A single cysteine, set in a loop on a surface rich in arginines, marks this binding site on arsenate reductase from Alphaproteobacteria. The binder is a 93-residue minibinder. All structures and outcomes described here are computed predictions, and none has been measured experimentally.

Target sequence: MKEKAVSEVVIYHNPACGTSRNTLALLREKGVEPRVVEYLRAGWTEAQLTALAARAGVPLRAFLRTRGTPAEALGLTAPDVSEAALAAAMVRDPILVERPVVEGPGGVAVCRPPEKALTLL

Starting binder sequence: MFRFTAEFYENPELREEYYAQSEFVENMLEALVGAGYLSDIFDDAEFYRLGEKFRDIMREILAELGVERFTLEFYVKNADKFDYLLLYRVLTR

Structure prediction before any mutation:
């Protein structure tokens, strides 16, 4: 075994979210110690969000968190909202990004359900 | 009031409290789905209706504990206790 607990896996984690906690626990159960980024504190950059969505093979709107956020009130759910507008909003209020995002050798995904993270190792 | 509106966006304390409550409500709904009390599919009306009930019970628990403000930090530190107390009250009412 090379280096225990060190991995190329990153979890963009919300510790208040049960799905995010379950995803982290599942990775650890499989012997992976991801780098944990608490994105509500660290924030996002537009470049980071663009790169993550590209690696996931989806438009950035697929990362938009609507339930329990101001997304609808801010008009972000409208079909004609540009990717630039979504990215700017997500940088301004990190709560607007769905969680957890996991990045690993196998790609990037929003891991809802948590088991999706296993496809990224 | 459970649904977030634009007028709350400019008040950081109300915004954070709403986000903490929203995490709490989503966690409880997911637990009820996992336990078989809700289907895997529910519409937004059901989400907001149940969210109001959970919020009322949460306020009762906070009052019993003497907790003044429900923040993300507070919830993270106490999540297991809150999830248990809420589930118990939802299932016994």

In the starting model, the binder's second helix runs past the target loop carrying Cys17 and presents glutamates to target Arg65, Arg99 and Arg112. Binder aromatic rings gather around target Pro70, while helix 3 and the loop before it meet target Arg67. Each mutant carries replacements in the binder and is compared with the current lead, initially this starting design.

## Mutant 1: positions 23 and 42

Together, p.Glu23Ser and p.Phe42Glu are expected to reduce affinity sharply. On helix 2, Glu23 hydrogen-bonds to target Asn14 and forms salt bridges with Arg65 and Arg99, whereas serine keeps only the contact with target Ala16. In the binder loop, Phe42 rests against target Arg67, which the new glutamate hardly reaches. Lost charge pairing is a likely cause, though the two replacements are not separated here.

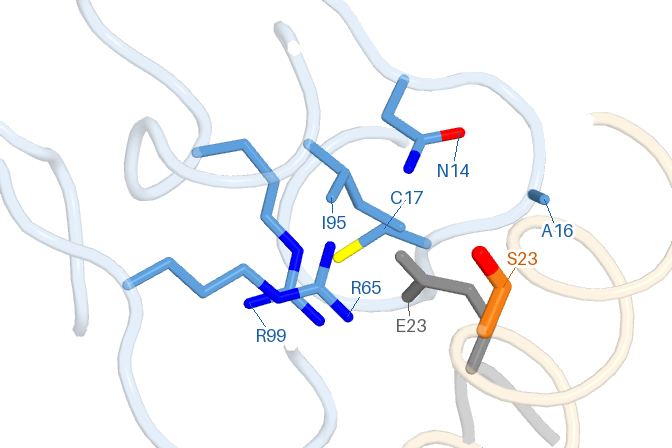
Replacement p.Glu23Ser, with the old side chain gray, the new one orange, and target residues including Asn14, Arg65 and Arg99 blue. Only one of the repeated predictions is pictured each time, with dashes for its possible hydrogen bonds; some don't hold up in repeat predictions, and the text doesn't count them.

## Mutant 2: position 19

The replacement p.Tyr19Glu is expected to reduce affinity. This helix 2 tyrosine lies against target Pro70 and Ile95 and hydrogen-bonds to Asp93. Glutamate still touches Ile95 but leaves Pro70 and brings a negative charge beside Asp93. Repulsion and poorer packing probably outweigh a new salt bridge from binder Arg15 to that aspartate.

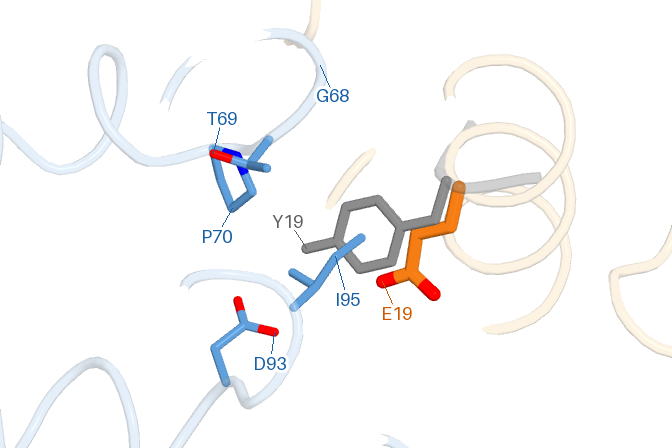
Replacement p.Tyr19Glu near target Pro70, Asp93 and Ile95.

## Mutant 3: positions 4 and 27

Combining p.Phe4Ser with p.Asn27Glu is expected to reduce affinity greatly. Phe4, in the binder's opening loop, covers target Thr69 and Pro70, and Asn27 on helix 2 hydrogen-bonds to the target backbone at Ala16 and Gly18. The mutant cannot be placed reliably on the target, so its contacts are unknown. Losing either the ring or the amide could be responsible.

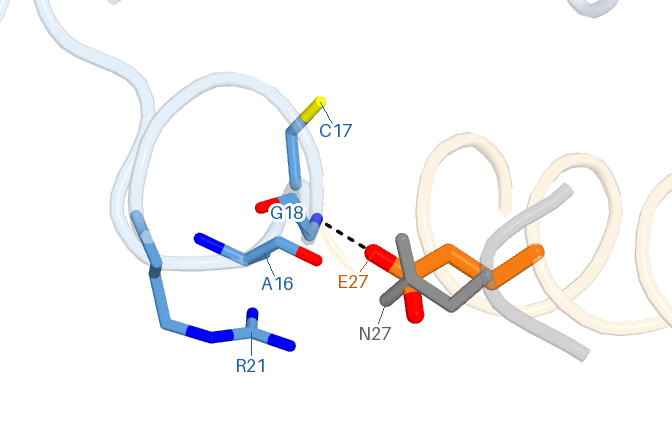
Replacement p.Asn27Glu with target Ala16, Cys17, Gly18 and Arg21.

## Mutant 4: position 42

With p.Phe42Asp, affinity is expected to stay about the same. The loop gives up ring packing against target Arg67, while binder Asp42 and Ile41 gain backbone hydrogen bonds to it. Binder Asp44 also comes near the like charge of target Glu72. Gains and losses may cancel, and the starting design remains the current lead.

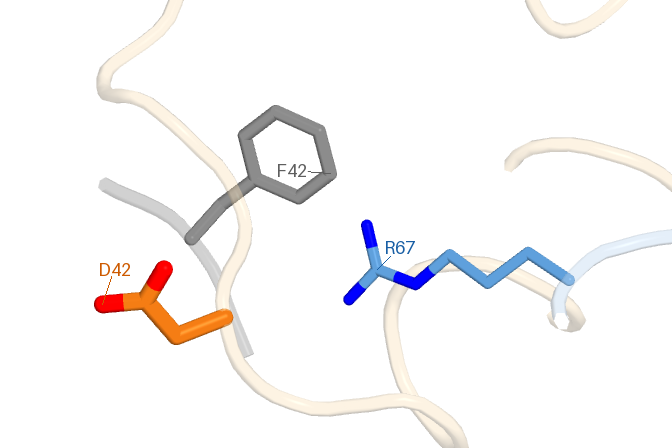
Replacement p.Phe42Asp beside target Arg67.

## Mutant 5: position 23

A large reduction in affinity is expected from p.Glu23Tyr. No dependable bound arrangement emerges for this mutant. A bulky, neutral ring cannot reproduce the glutamate's salt bridges to target Arg65 and Arg99, which suggests that negative charge matters at this point on helix 2.

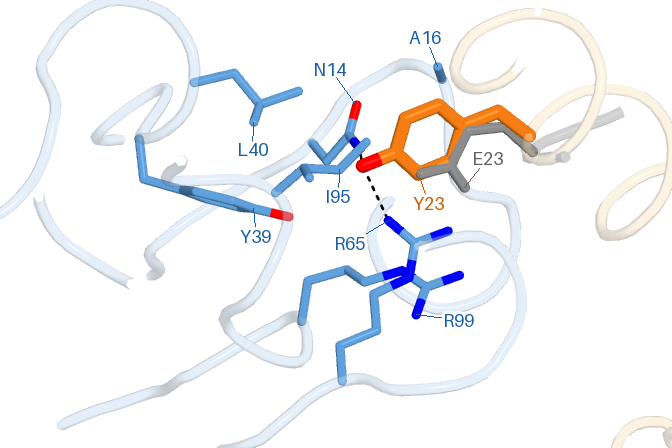
Replacement p.Glu23Tyr among target Asn14, Leu40, Arg65 and Arg99.

## Mutant 6: positions 19 and 30

The pair p.Tyr19Phe and p.Glu30Gln is expected to reduce affinity. Phenylalanine stays against target Pro70 and Ile95 but lacks the hydroxyl that bonds to Asp93. Farther along helix 2, Glu30 hydrogen-bonds to target Thr19 and pairs with Arg112, and neutral glutamine only grazes them. Binder Glu26 also loses its salt bridge to target Arg99. Both replacements roughly preserve shape, so the cost probably lies in polar chemistry.

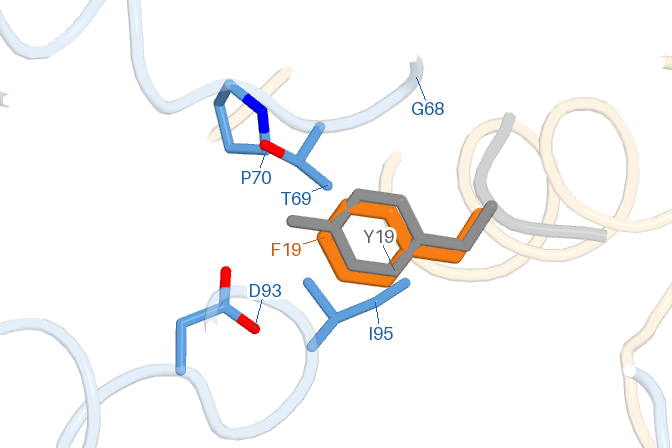
Replacement p.Tyr19Phe facing target Pro70, Asp93 and Ile95.

## Mutant 7: positions 42 and 47

Introducing p.Phe42Glu and p.Phe47Tyr is expected to enhance affinity, and this mutant becomes the current lead. Both original rings lean on target Arg67. Tyr47 on helix 3 maintains that packing, while Glu42 and Ile41 in the binder loop gain backbone hydrogen bonds to the arginine.

Arginine suits such mixed company, since it offers both a flat surface and hydrogen-bond donors. Similar loop bonds bring no clear benefit with Asp42, however, so they may not be the whole explanation, and neither replacement can be credited alone.

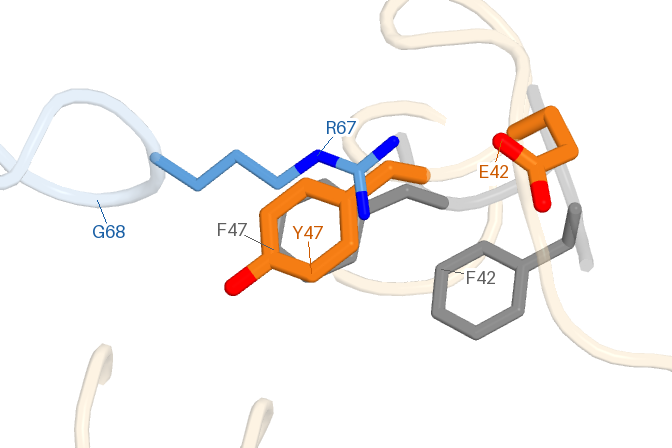
Replacements p.Phe47Tyr and p.Phe42Glu around target Arg67 and Gly68.

## Mutant 8: positions 18 and 72

Little change in affinity is expected from p.Tyr18Glu with p.Leu72Tyr, and neither is kept. On helix 2, Tyr18 covers target Gly68, whereas glutamate finds no lasting partner. On helix 4, Leu72 only skims target Ala16 and Leu40, while the larger tyrosine settles against them and Pro15 and hydrogen-bonds to Asn14. A gain on one helix may offset a loss on the other.

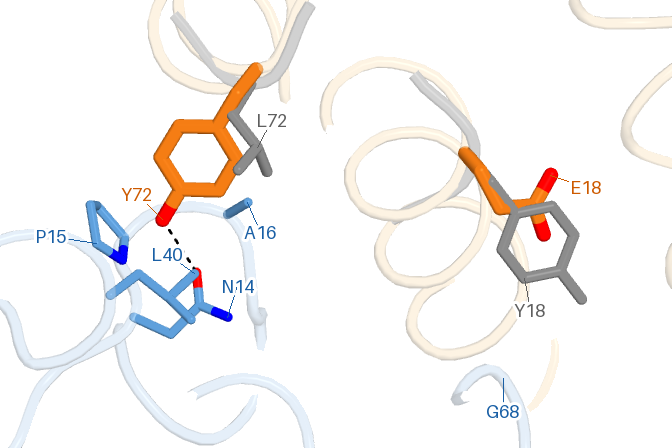
Replacements p.Leu72Tyr and p.Tyr18Glu with target Asn14, Pro15, Ala16, Leu40 and Gly68.

## Mutant 9: position 76

The replacement p.Val76Pro is expected to reduce affinity severely. Val76 on helix 4 sits against target Pro15 and Ala16, and with proline the binder's placement becomes uncertain. Proline lacks the backbone amide hydrogen that a helix uses for bonding, so it may distort this segment as well as alter its packing.

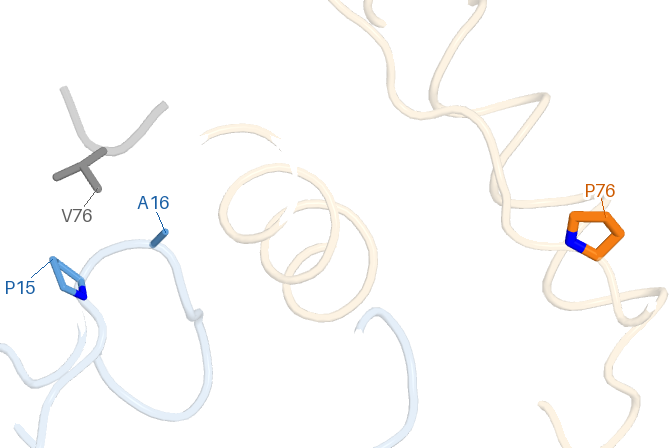
Replacement p.Val76Pro, overlaid on the earlier design's pose, near target Pro15 and Ala16.

## Mutant 10: position 86

On its own, p.Leu86Phe is expected to enhance affinity, and it joins Glu42 and Tyr47 in the current lead. Neither leucine nor phenylalanine at this helix 4 position touches the target consistently, so contacts do not explain the gain. An effect on the binder's own packing is possible but unproven.

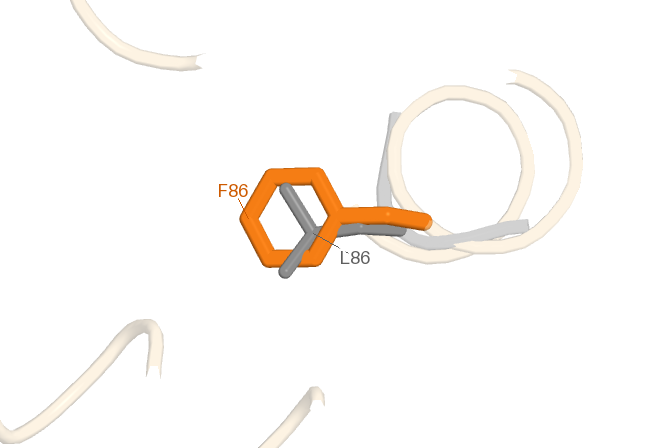
Replacement p.Leu86Phe, with no target residue near enough to draw.

## Mutant 11: position 2

Affinity is expected to be essentially unchanged by p.Phe2Glu, which is not carried forward. This position in the opening loop makes no persistent target contact before or after, which probably explains why trading a ring for a charge matters so little.

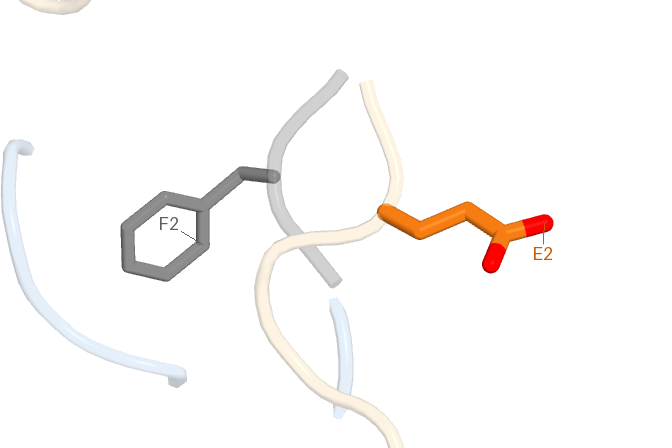
Replacement p.Phe2Glu, with the old binder overlaid on the new pose and no target residue within drawing range.

## Mutant 12: positions 23 and 44

Pairing p.Glu23Tyr with p.Asp44Lys is expected to reduce affinity sharply. Binder Tyr23 hydrogen-bonds to target Asn14 and Arg65 and packs broadly, reaching Leu40 and Ile95, but the glutamate's salt bridges are gone. On helix 3, Lys44 pairs with target Glu72, where aspartate pairs with Arg67.

Nearby contacts rearrange too. Binder Glu26 leaves target Arg99 and Arg112 for Arg67, and binder Ser22 switches from the target's Gly68 backbone to Arg65. The new contacts apparently cannot make up for the original charge network, a reading that fits the other replacements of Glu23.

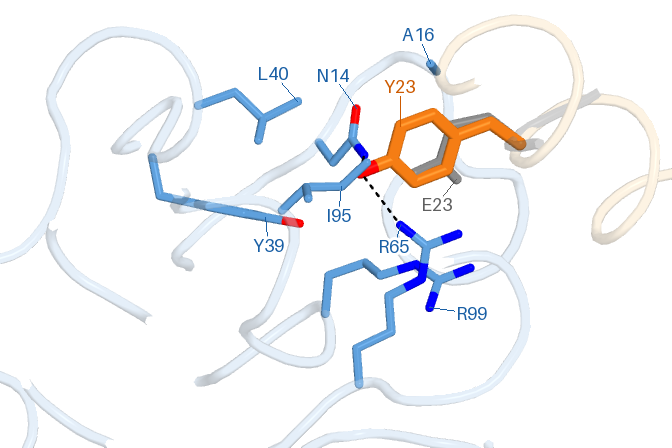
Replacement p.Glu23Tyr surrounded by target Asn14, Leu40, Arg65, Ile95 and Arg99.

## Mutant 13: positions 27 and 30

The helix 2 replacements p.Asn27Glu and p.Glu30Tyr are expected to reduce affinity greatly. Glu27 gains a salt bridge to target Arg21 but abandons the asparagine's bonds to the Ala16 and Gly18 backbone. Binder Tyr30 scarcely meets target Arg112 and loses the bond to Thr19. Binder Glu42, Tyr75 and Val76 also shed contacts, suggesting a disturbance across the interface.

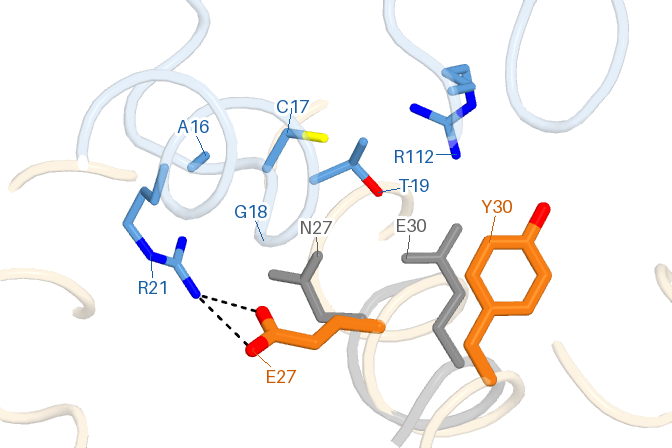
Replacements p.Asn27Glu and p.Glu30Tyr alongside target Ala16, Gly18, Thr19, Arg21 and Arg112.

## Mutant 14: positions 19 and 27

Much reduced affinity is expected when p.Tyr19Phe accompanies p.Asn27Tyr. Binder Phe19 again keeps target Pro70 and Ile95 but loses Asp93. Binder Tyr27 lies against target Gly18 and Arg21 without the asparagine's backbone bonds, and binder Val76 slips off target Ala16. Packing seems a poor substitute for these hydrogen bonds, although each replacement's share is unknown.

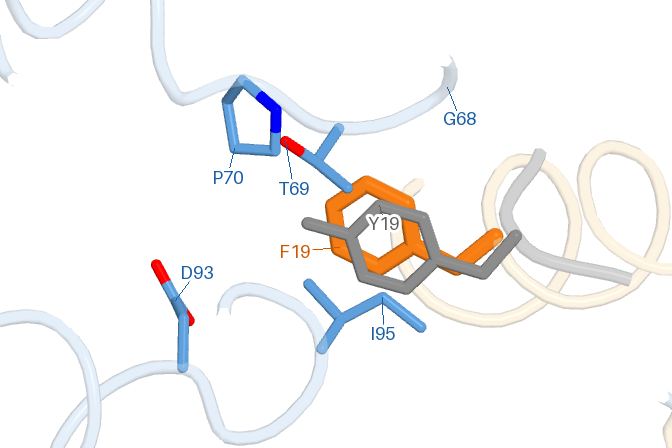
Replacement p.Tyr19Phe with target Thr69, Pro70, Asp93 and Ile95.

## Mutant 15: position 18

Making p.Tyr18Asn is expected to reduce affinity. Target Gly68 has no side chain, so the tyrosine ring can lie close to its backbone. Asparagine loses that contact, and binder Tyr75 also parts from target Ala16. This supports the idea that Tyr72 masks a cost of removing Tyr18 in mutant 8.

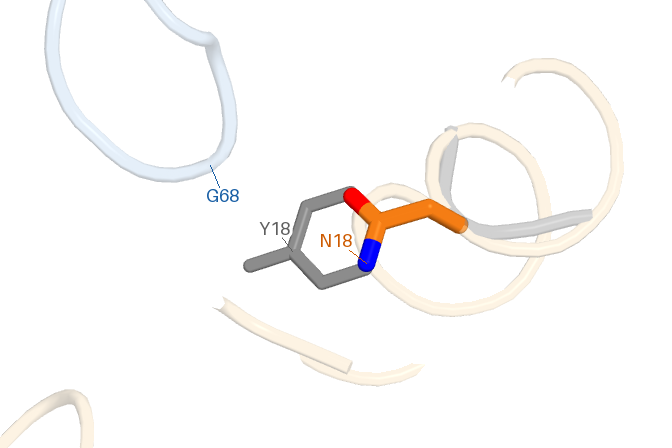
Replacement p.Tyr18Asn next to target Gly68.

## Mutant 16: position 47

The replacement p.Tyr47Met is expected to reduce affinity steeply. Methionine still touches target Arg67, but binder Glu42 loses its backbone bond and Asp44 its salt bridge to that arginine. Binder Glu26 now contacts Arg67 and releases target Arg112. A rigid ring at position 47 may hold Arg67 in place for its other partners better than a flexible chain does.

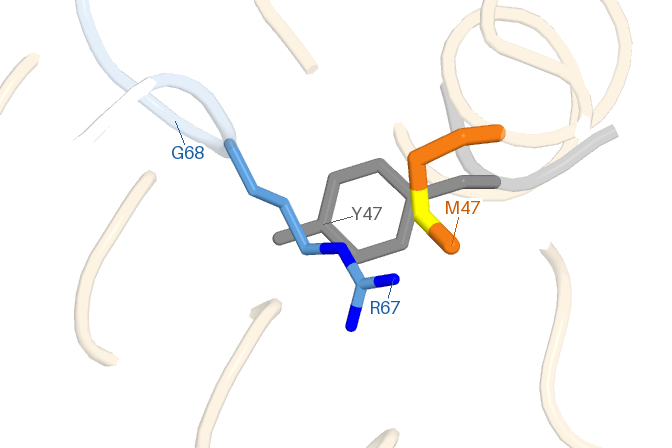
Replacement p.Tyr47Met by target Arg67 and Gly68.

## The resulting design

The best design carries p.Phe42Glu, p.Phe47Tyr and p.Leu86Phe. Together they are expected to enhance affinity greatly over the start, and the interface is predicted with confidence.

Final binder sequence: MFRFTAEFYENPELREEYYAQSEFVENMLEALVGAGYLSDIEDDAEYYRLGEKFRDIMREILAELGVERFTLEFYVKNADKFDYLFLYRVLTR

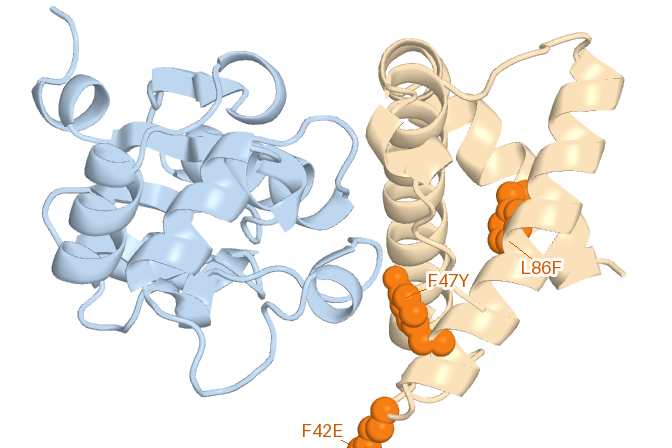
The whole final complex, with the target pale blue, the binder pale orange, and the side chains from p.Phe42Glu, p.Phe47Tyr and p.Leu86Phe as orange spheres.

The predictions favor an acidic face on binder helix 2, with Glu23, Glu26 and Glu30 meeting target Arg65, Arg99 and Arg112. They prefer a compact amide at binder position 27 for the target backbone around Cys17, and tyrosine at position 19 to combine packing with a hydrogen bond to target Asp93.

Around that core, they favor aromatic rings at binder positions 18 and 47, against target Gly68 and Arg67, with the loop at positions 41 and 42 and Asp44 supplying polar partners for the arginine. On helix 4, they favor Val76 against target Pro15 and Ala16, along with Phe86, whose benefit has no evident source at the interface.

The predictions argue against neutralizing the central glutamates, placing an acid beside target Asp93, putting proline at binder position 76, or trading well-placed hydrogen bonds and salt bridges for extra bulk.